# Nanobody design review: a putative D-alanyl-D-alanine carboxypeptidase

Target sequence: MPKRQAELEKLRDPFYSAIKWMIFLIEKEGLPLTVFETYRGADRQNYLKEKGLSNAGASQSPHNYGLAADFILDTDKCDVRKREWPEGSGVFYPDAWDYDSKEGKHAFIRLGEIAKSLGLVWGGDWKSLKDYPHVEMPEWRKNI

Starting nanobody (VHH): EVQLVESGGGLVQAGGSLRLSCVASGIDIGNDPLAWYRQPPGNERDWVATIIDRYTFYADSVKGRFTVSRDNAKNTLYLQMNSLEPEDTATYYCWDVTNPIWGQGTLVTVSS

Here is the predicted structure of the unmutated complex.
Amino acid sequence: MPKRQAELEKLRDPFYSAIKWMIFLIEKEGLPLTVFETYRGADRQNYLKEKGLSNAGASQSPHNYGLAADFILDTDKCDVRKREWPEGSGVFYPDAWDYDSKEGKHAFIRLGEIAKSLGLVWGGDWKSLKDYPHVEMPEWRKNI
Amino acid sequence: EVQLVESGGGLVQAGGSLRLSCVASGIDIGNDPLAWYRQPPGNERDWVATIIDRYTFYADSVKGRFTVSRDNAKNTLYLQMNSLEPEDTATYYCWDVTNPIWGQGTLVTVSS
């Protein structure tokens, strides 16, 4: 399984600078969010596409260029729904992607508002294939 | 008391230019991310531009026509607006992303 990376140092300026401000503002507001993924190598990108967890192949995602970051809920700090995992196991975990809970929805909407105030694109605004954790550099294809 | 005061708005013909200023008092806007928003008549506020350090970001509708800049010695944010279109008609607000306080704004009217 290709390694997931959450290191900020893999991000490219000016996106890196904007994400550092996002993290500062997230902490200042007390939002229950944490960085899940930043840079994504080709092997991991293709793995995620093969598993149906991404629509992009290698070099087709802003993650591949350090121009995107995903934020998820810190479930130790907020009330979210639980999901059975594995399915049928009878074992339930807090869902760090839970946009439908009151606290999860608030956190992801605030993530989007902060991102947009810094000139970034939030995946929650997309008309189709919404991606609430996702923040990316606008027009990233022109910056590679 | 923290205040943001926008100025430089007015009536201008399409194709014209204006330079907006936003002077901050009660805070040092130093390294803060700063933004311009605009509110067209009867509509919600829309993001226009952001400056973070030396980096600038623009809404698609203004890219290539507007330039955001700052003068930290004067505690001031600027918006240079060129090639103005009637769709640019709005009240313009500056915004310190870390101190979310709205001023009264400055009205820009672009006639065809």

The target was a putative D-alanyl-D-alanine carboxypeptidase from a prokaryotic dsDNA virus, possibly one domain of the protein. All structures and outcomes here were computed, and none was measured in an assay. Numbering is sequential along each chain and follows no antibody scheme.

In the starting model, binder P33, I52, V97 and T98 covered a helical patch formed by target A18, W21, L25, S117 and L118. Binder Y55 and F57 both lay against target P14, while framework K63 formed a salt bridge with target E139. Each round edited the baseline, meaning the best design so far.

## Round 1: P100->R

The predicted interface with P100->R was better than the baseline's. This CDR3 proline had made no steady target contact, whereas arginine formed a salt bridge with target E29. That pairing probably outweighed the nearby positive charge of target R110. Binder T98 also shifted, leaving target W21 and trading its backbone hydrogen bond to K28 for packing. The edit was carried forward.

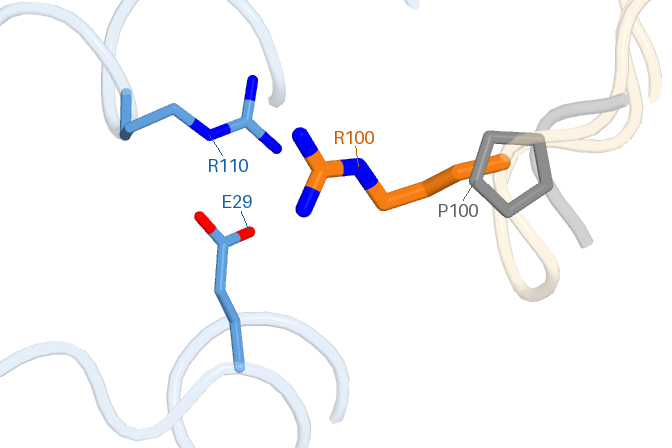
P100->R beside target E29 and R110, with the old side chain gray, the new one orange and target residues blue. These views use one predicted model apiece and draw its polar contacts as dashes; the text follows the consensus of the predictions, so the two can differ.

## Round 2: F57->S

The main finding for F57->S was that it greatly weakened the modelled interaction. The CDR2 phenylalanine had rested against target P14, G119 and M137. Serine kept only G119, adding a hydrogen bond to its backbone, and binder Y55 and V97 lost some packing too. A small polar group apparently could not replace the ring's nonpolar surface, and F57 stayed.

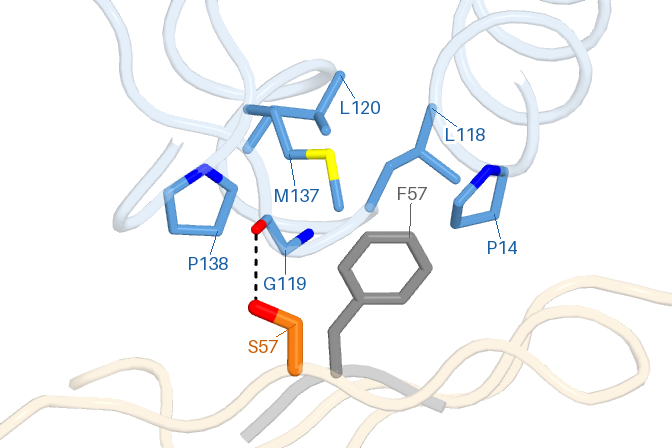
F57->S among target P14, G119, M137 and P138.

## Round 3: F57->M

F57->M left the binder's predicted hold about as it was. Methionine kept target P14 and M137 and reached P138 in place of G119, suggesting that a flexible hydrophobic chain could stand in for the ring. Elsewhere, binder Y37 gained hydrogen bonds to the backbone of target K116 and S117, while binder K63 lost its salt bridge. The edit was not kept.

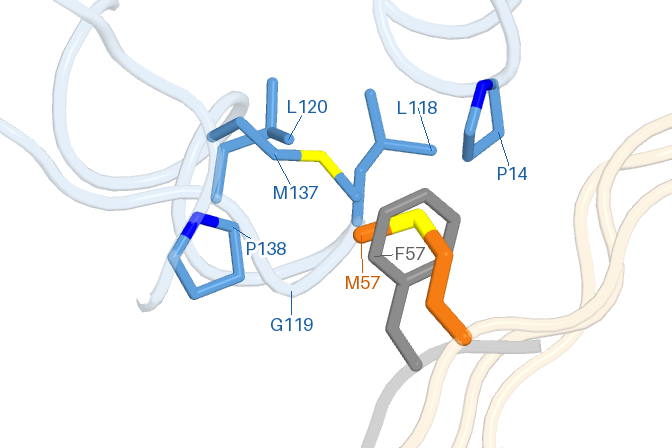
F57->M among target P14, G119, M137 and P138.

## Round 4: I52->A

After I52->A, the expected affinity was far lower. The CDR2 isoleucine had nestled against target A18, W21 and L118, but alanine only grazed W21. Binder D53 gained a hydrogen bond to that tryptophan, which seemingly did little to offset an underfilled hydrophobic patch. The baseline stood.

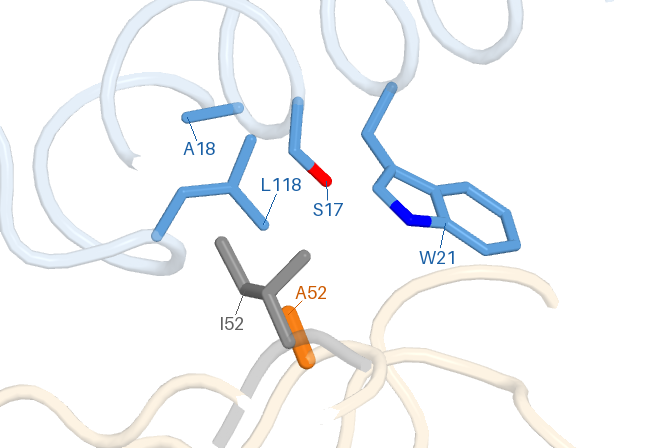
I52->A facing target S17, A18, W21 and L118.

## Round 5: Y55->E

The computed verdict on Y55->E was that it made little difference. In the baseline, this CDR2 tyrosine lay along target D13, P14 and S17 and hydrogen-bonded to D13. Glutamate still touched D13 and P14, despite placing two negative charges close together. Binder Y37 again gained hydrogen bonds and K63 lost its salt bridge, so gains and losses may have cancelled. Y55 was retained.

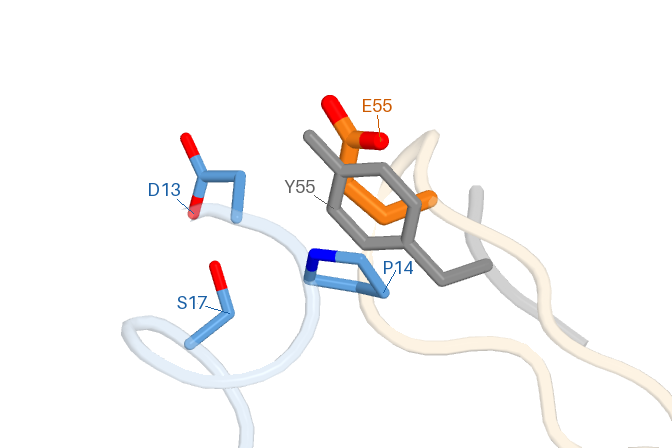
Y55->E beside target D13, P14 and S17.

## Round 6: Y55->R

The modelled interface for Y55->R was far worse than the baseline's. Arginine might have seemed a natural partner for target D13, but the variant could not be placed reliably. No contacts were therefore available to explain the drop, and the edit was discarded.

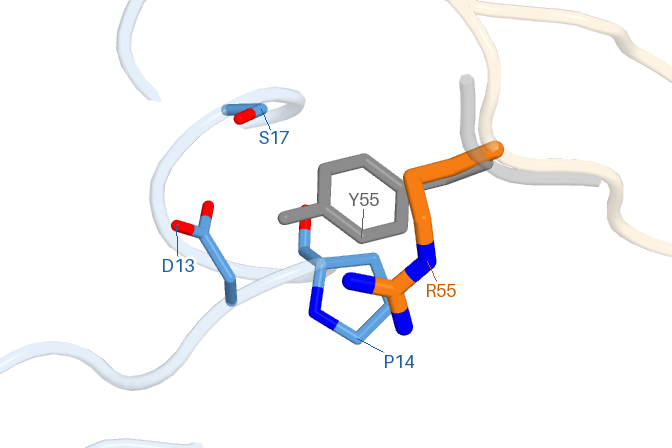
Y55->R laid onto the earlier design's pose, near target D13, P14 and S17.

## Round 7: D53->A

What mattered about D53->A was that it sharply weakened the predicted interaction. The CDR2 aspartate had only brushed target S17 and W21, and alanine made no lasting contact. Such slight contacts did not explain the loss, although the aspartate may have supported the loop's shape. D53 stayed.

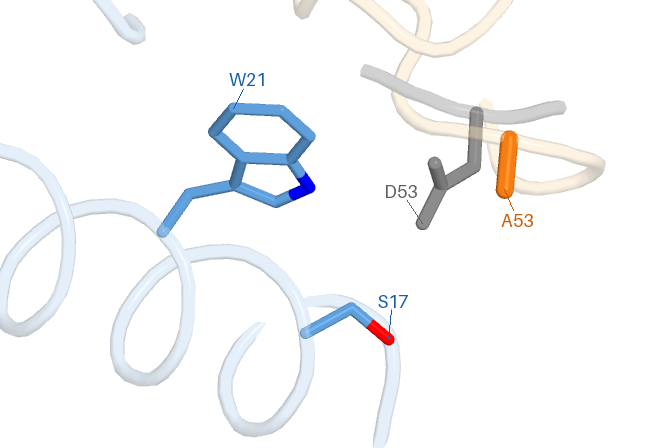
D53->A near target S17 and W21.

## Round 8: A35->H

A35->H left the expected hold far looser than the baseline's. The CDR1 alanine had just reached target S117, and the histidine variant had no dependable binding pose. There may have been too little room for a ring here. The edit was dropped.

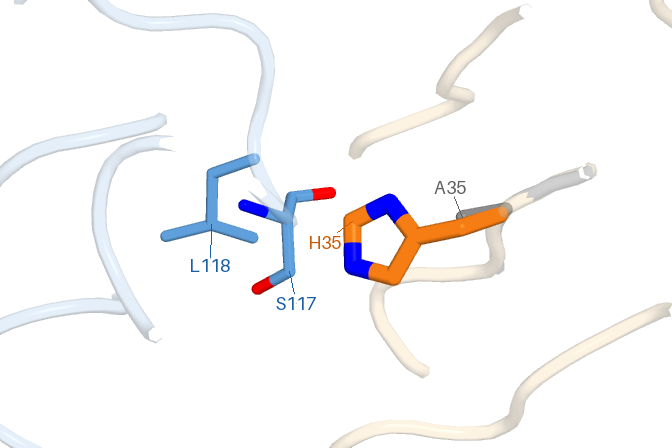
A35->H laid onto the earlier design's pose, near target S117 and L118.

## Round 9: T98->V

After T98->V, the predicted affinity was higher. The CDR3 threonine had leaned on target L25 and K28, and valine kept both while adding W21 and F24. Replacing a hydroxyl with a methyl preserved the branched shape and probably suited this largely nonpolar helix face better. V98 joined R100 in the baseline.

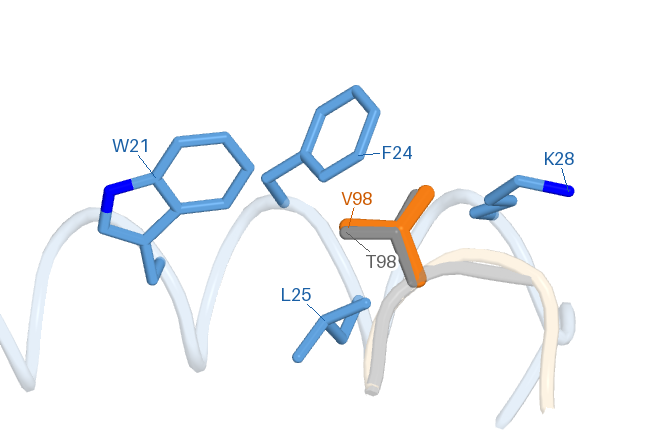
T98->V against target W21, F24, L25 and K28.

## Round 10: Y55->R

Y55->R was assessed again, now alongside V98, and the computed verdict was strongly detrimental. Tyrosine had still held target D13, P14 and S17, while the arginine variant once more lacked a trustworthy pose. The cause remained unclear, and Y55 stayed.

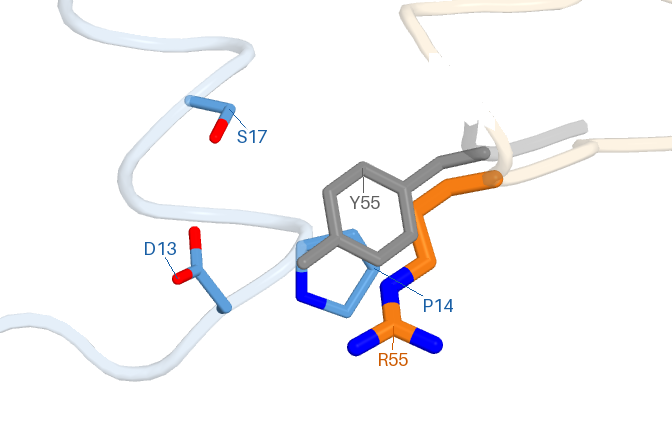
Y55->R with target D13, P14 and S17.

## Round 11: A35->K

The interface with A35->K was predicted to be far worse than the baseline's. Where alanine had scarcely met target S117, lysine hydrogen-bonded to its backbone. However, binder T50 lost its own bond to that backbone and its packing against target L118, and binder W47 left target G119. As with histidine, extra bulk probably disturbed a close fit. A35 was retained.

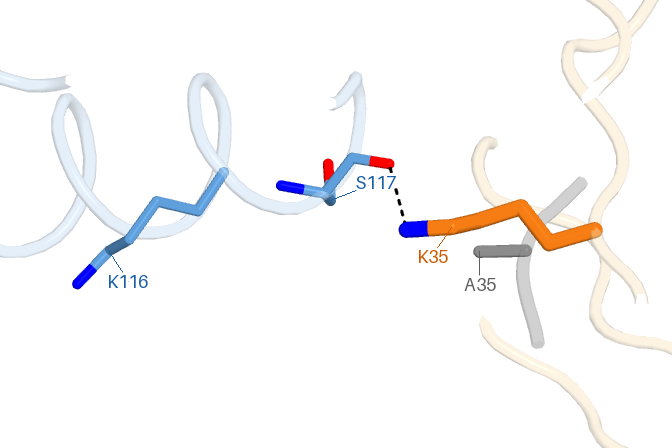
A35->K beside target K116 and S117.

## Round 12: N31->S

The point about N31->S was that it left the modelled interaction essentially alone. Both residues only skimmed target W21, so this CDR1 position appeared peripheral. The baseline did not change.

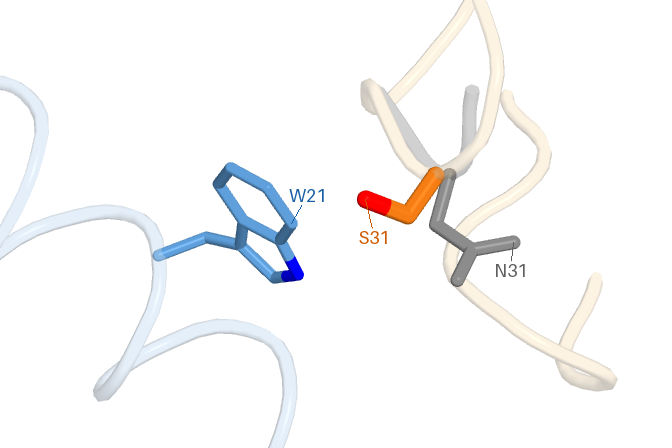
N31->S near target W21.

## Round 13: Y55->F

Y55->F left the computed hold much as it was. Phenylalanine gave up the hydrogen bond to target D13 but preserved the packing along D13, P14 and S17, which suggested that the hydroxyl was dispensable. The edit was not adopted.

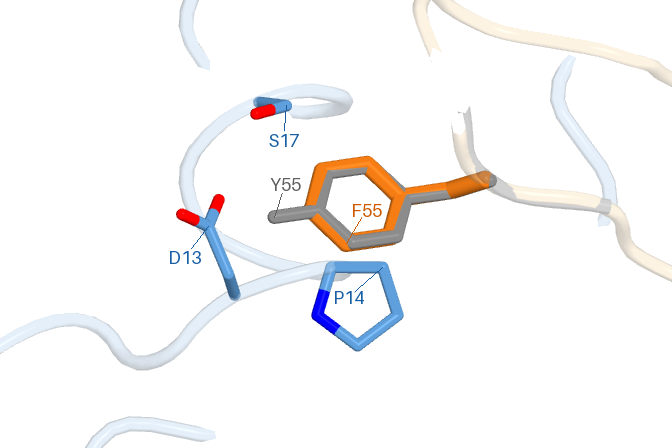
Y55->F along target D13, P14 and S17.

## Round 14: P33->W

After P33->W, the modelled affinity was far lower. The CDR1 proline had fitted against target W21 and L118, and no reliable pose emerged with tryptophan. The indole may have been too large, or the loop may have needed proline's rigidity. P33 stayed.

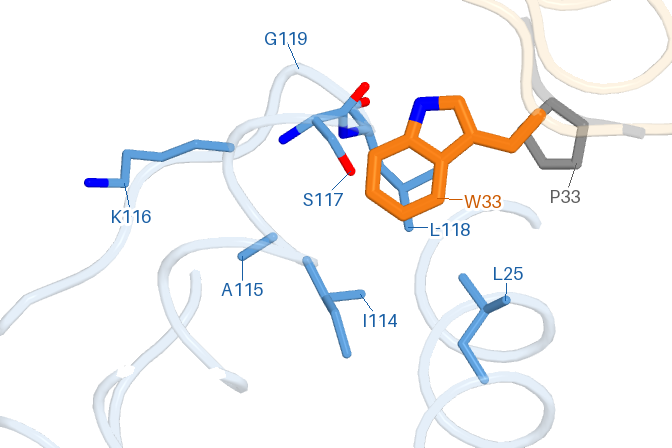
P33->W laid onto the earlier design's pose, near target L25 and I114 through G119.

## Round 15: I52->F

The prediction for I52->F came back beneficial. Phenylalanine kept isoleucine's contacts with target A18, W21 and L118 and added S17. Binder D53 also gained a hydrogen bond to target W21, and binder F57 and V97 reached target P138 and L25, respectively. Together with the alanine result, this suggested that the patch rewarded fuller hydrophobic coverage. F52 was carried forward.

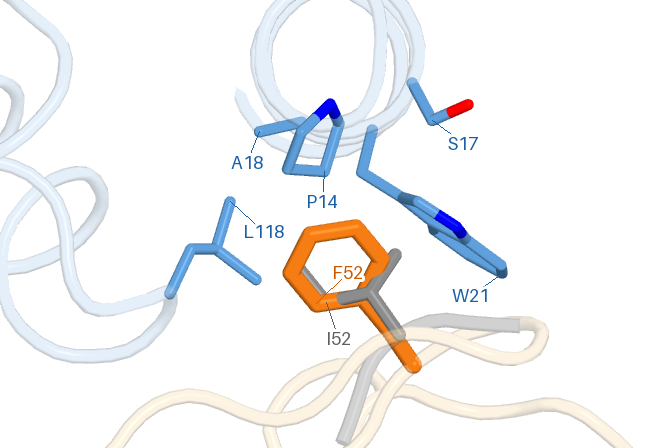
I52->F against target S17, A18, W21 and L118.

## Round 16: F57->Y

The computed interface for F57->Y was far worse than the baseline's. Both rings touched target P14, G119, M137 and P138, so the contacts did not explain the result. One possibility was the cost of burying a hydroxyl without a partner, consistent with methionine being tolerated and serine not. F57 was retained.

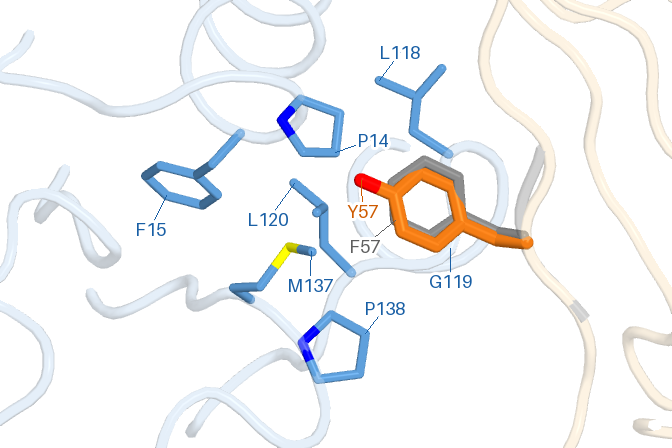
F57->Y among target P14, G119, M137 and P138.

## Round 17: Y55->P

The upshot of Y55->P was a much weaker predicted interaction. Of tyrosine's contacts with target D13, P14 and S17, proline kept only P14. Binder D53 lost its bond to target W21, and new hydrogen bonds from binder Y37 apparently did not compensate. Reduced packing and a constrained backbone could both have contributed. The edit was dropped.

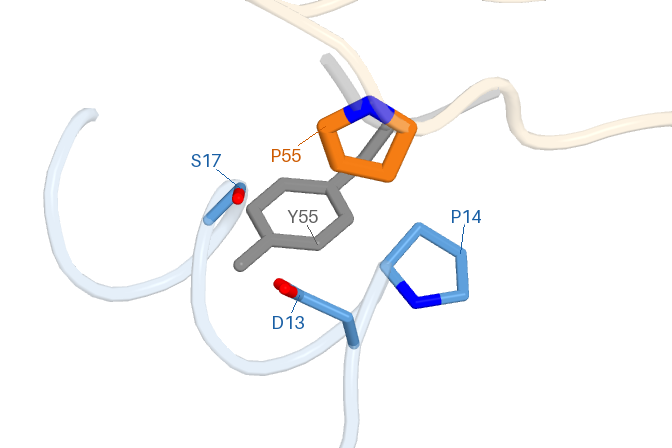
Y55->P with the old binder laid onto the new pose, near target D13, P14 and S17.

## Round 18: Y55->G

Y55->G left the modelled hold far looser than the baseline's. Tyrosine's packing gave way to a glancing contact with target P14. Binder R54 moved against target D13, and binder D53 switched its hydrogen bond from target W21 to S17. As with proline, the loss of side-chain reach probably mattered, and glycine may also have loosened the loop. Y55 stayed.

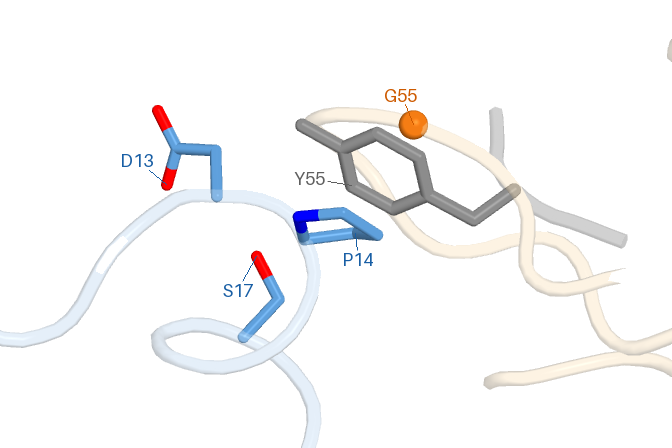
Y55->G near target D13, P14 and S17.

## The final design: I52->F, T98->V and P100->R

The best design combined these three edits. It was predicted to bind far better than the start, and its interface was modelled with confidence.

Final sequence: EVQLVESGGGLVQAGGSLRLSCVASGIDIGNDPLAWYRQPPGNERDWVATIFDRYTFYADSVKGRFTVSRDNAKNTLYLQMNSLEPEDTATYYCWDVVNRIWGQGTLVTVSS

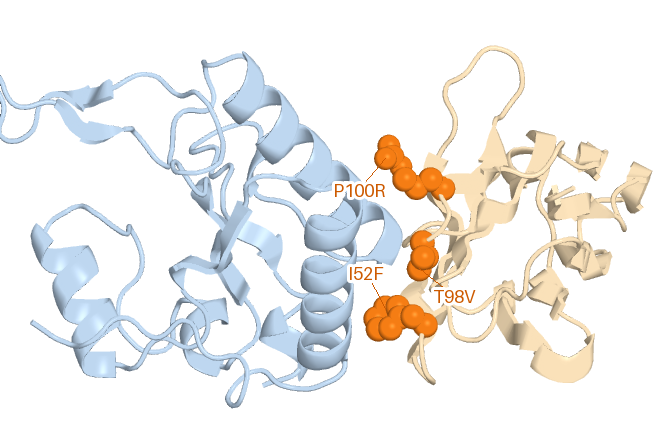
The final complex, with the target pale blue, the binder pale orange and the side chains that differ from the start as orange spheres.

## What the predictions favored

Above all, the predictions favored nonpolar coverage around target W21 and L118. On the binder, that meant a large hydrophobic residue at 52, proline retained at 33, and valine at 98 reaching target F24 and L25. Position 57 needed a sizeable nonpolar side chain against target P14 and M137, and either phenylalanine or methionine served. Position 55 accepted tyrosine, phenylalanine or glutamate, each of which reached both target D13 and P14.

Among the binder's polar residues, the models favored R100 opposite target E29 and keeping D53, despite its sparse contacts. They disfavored bulk at 33 or 35, alanine at 52, serine or tyrosine at 57, and arginine, proline or glycine at 55. They also argued against trading established packing for a new hydrogen bond, as binder S57 and K35 both did.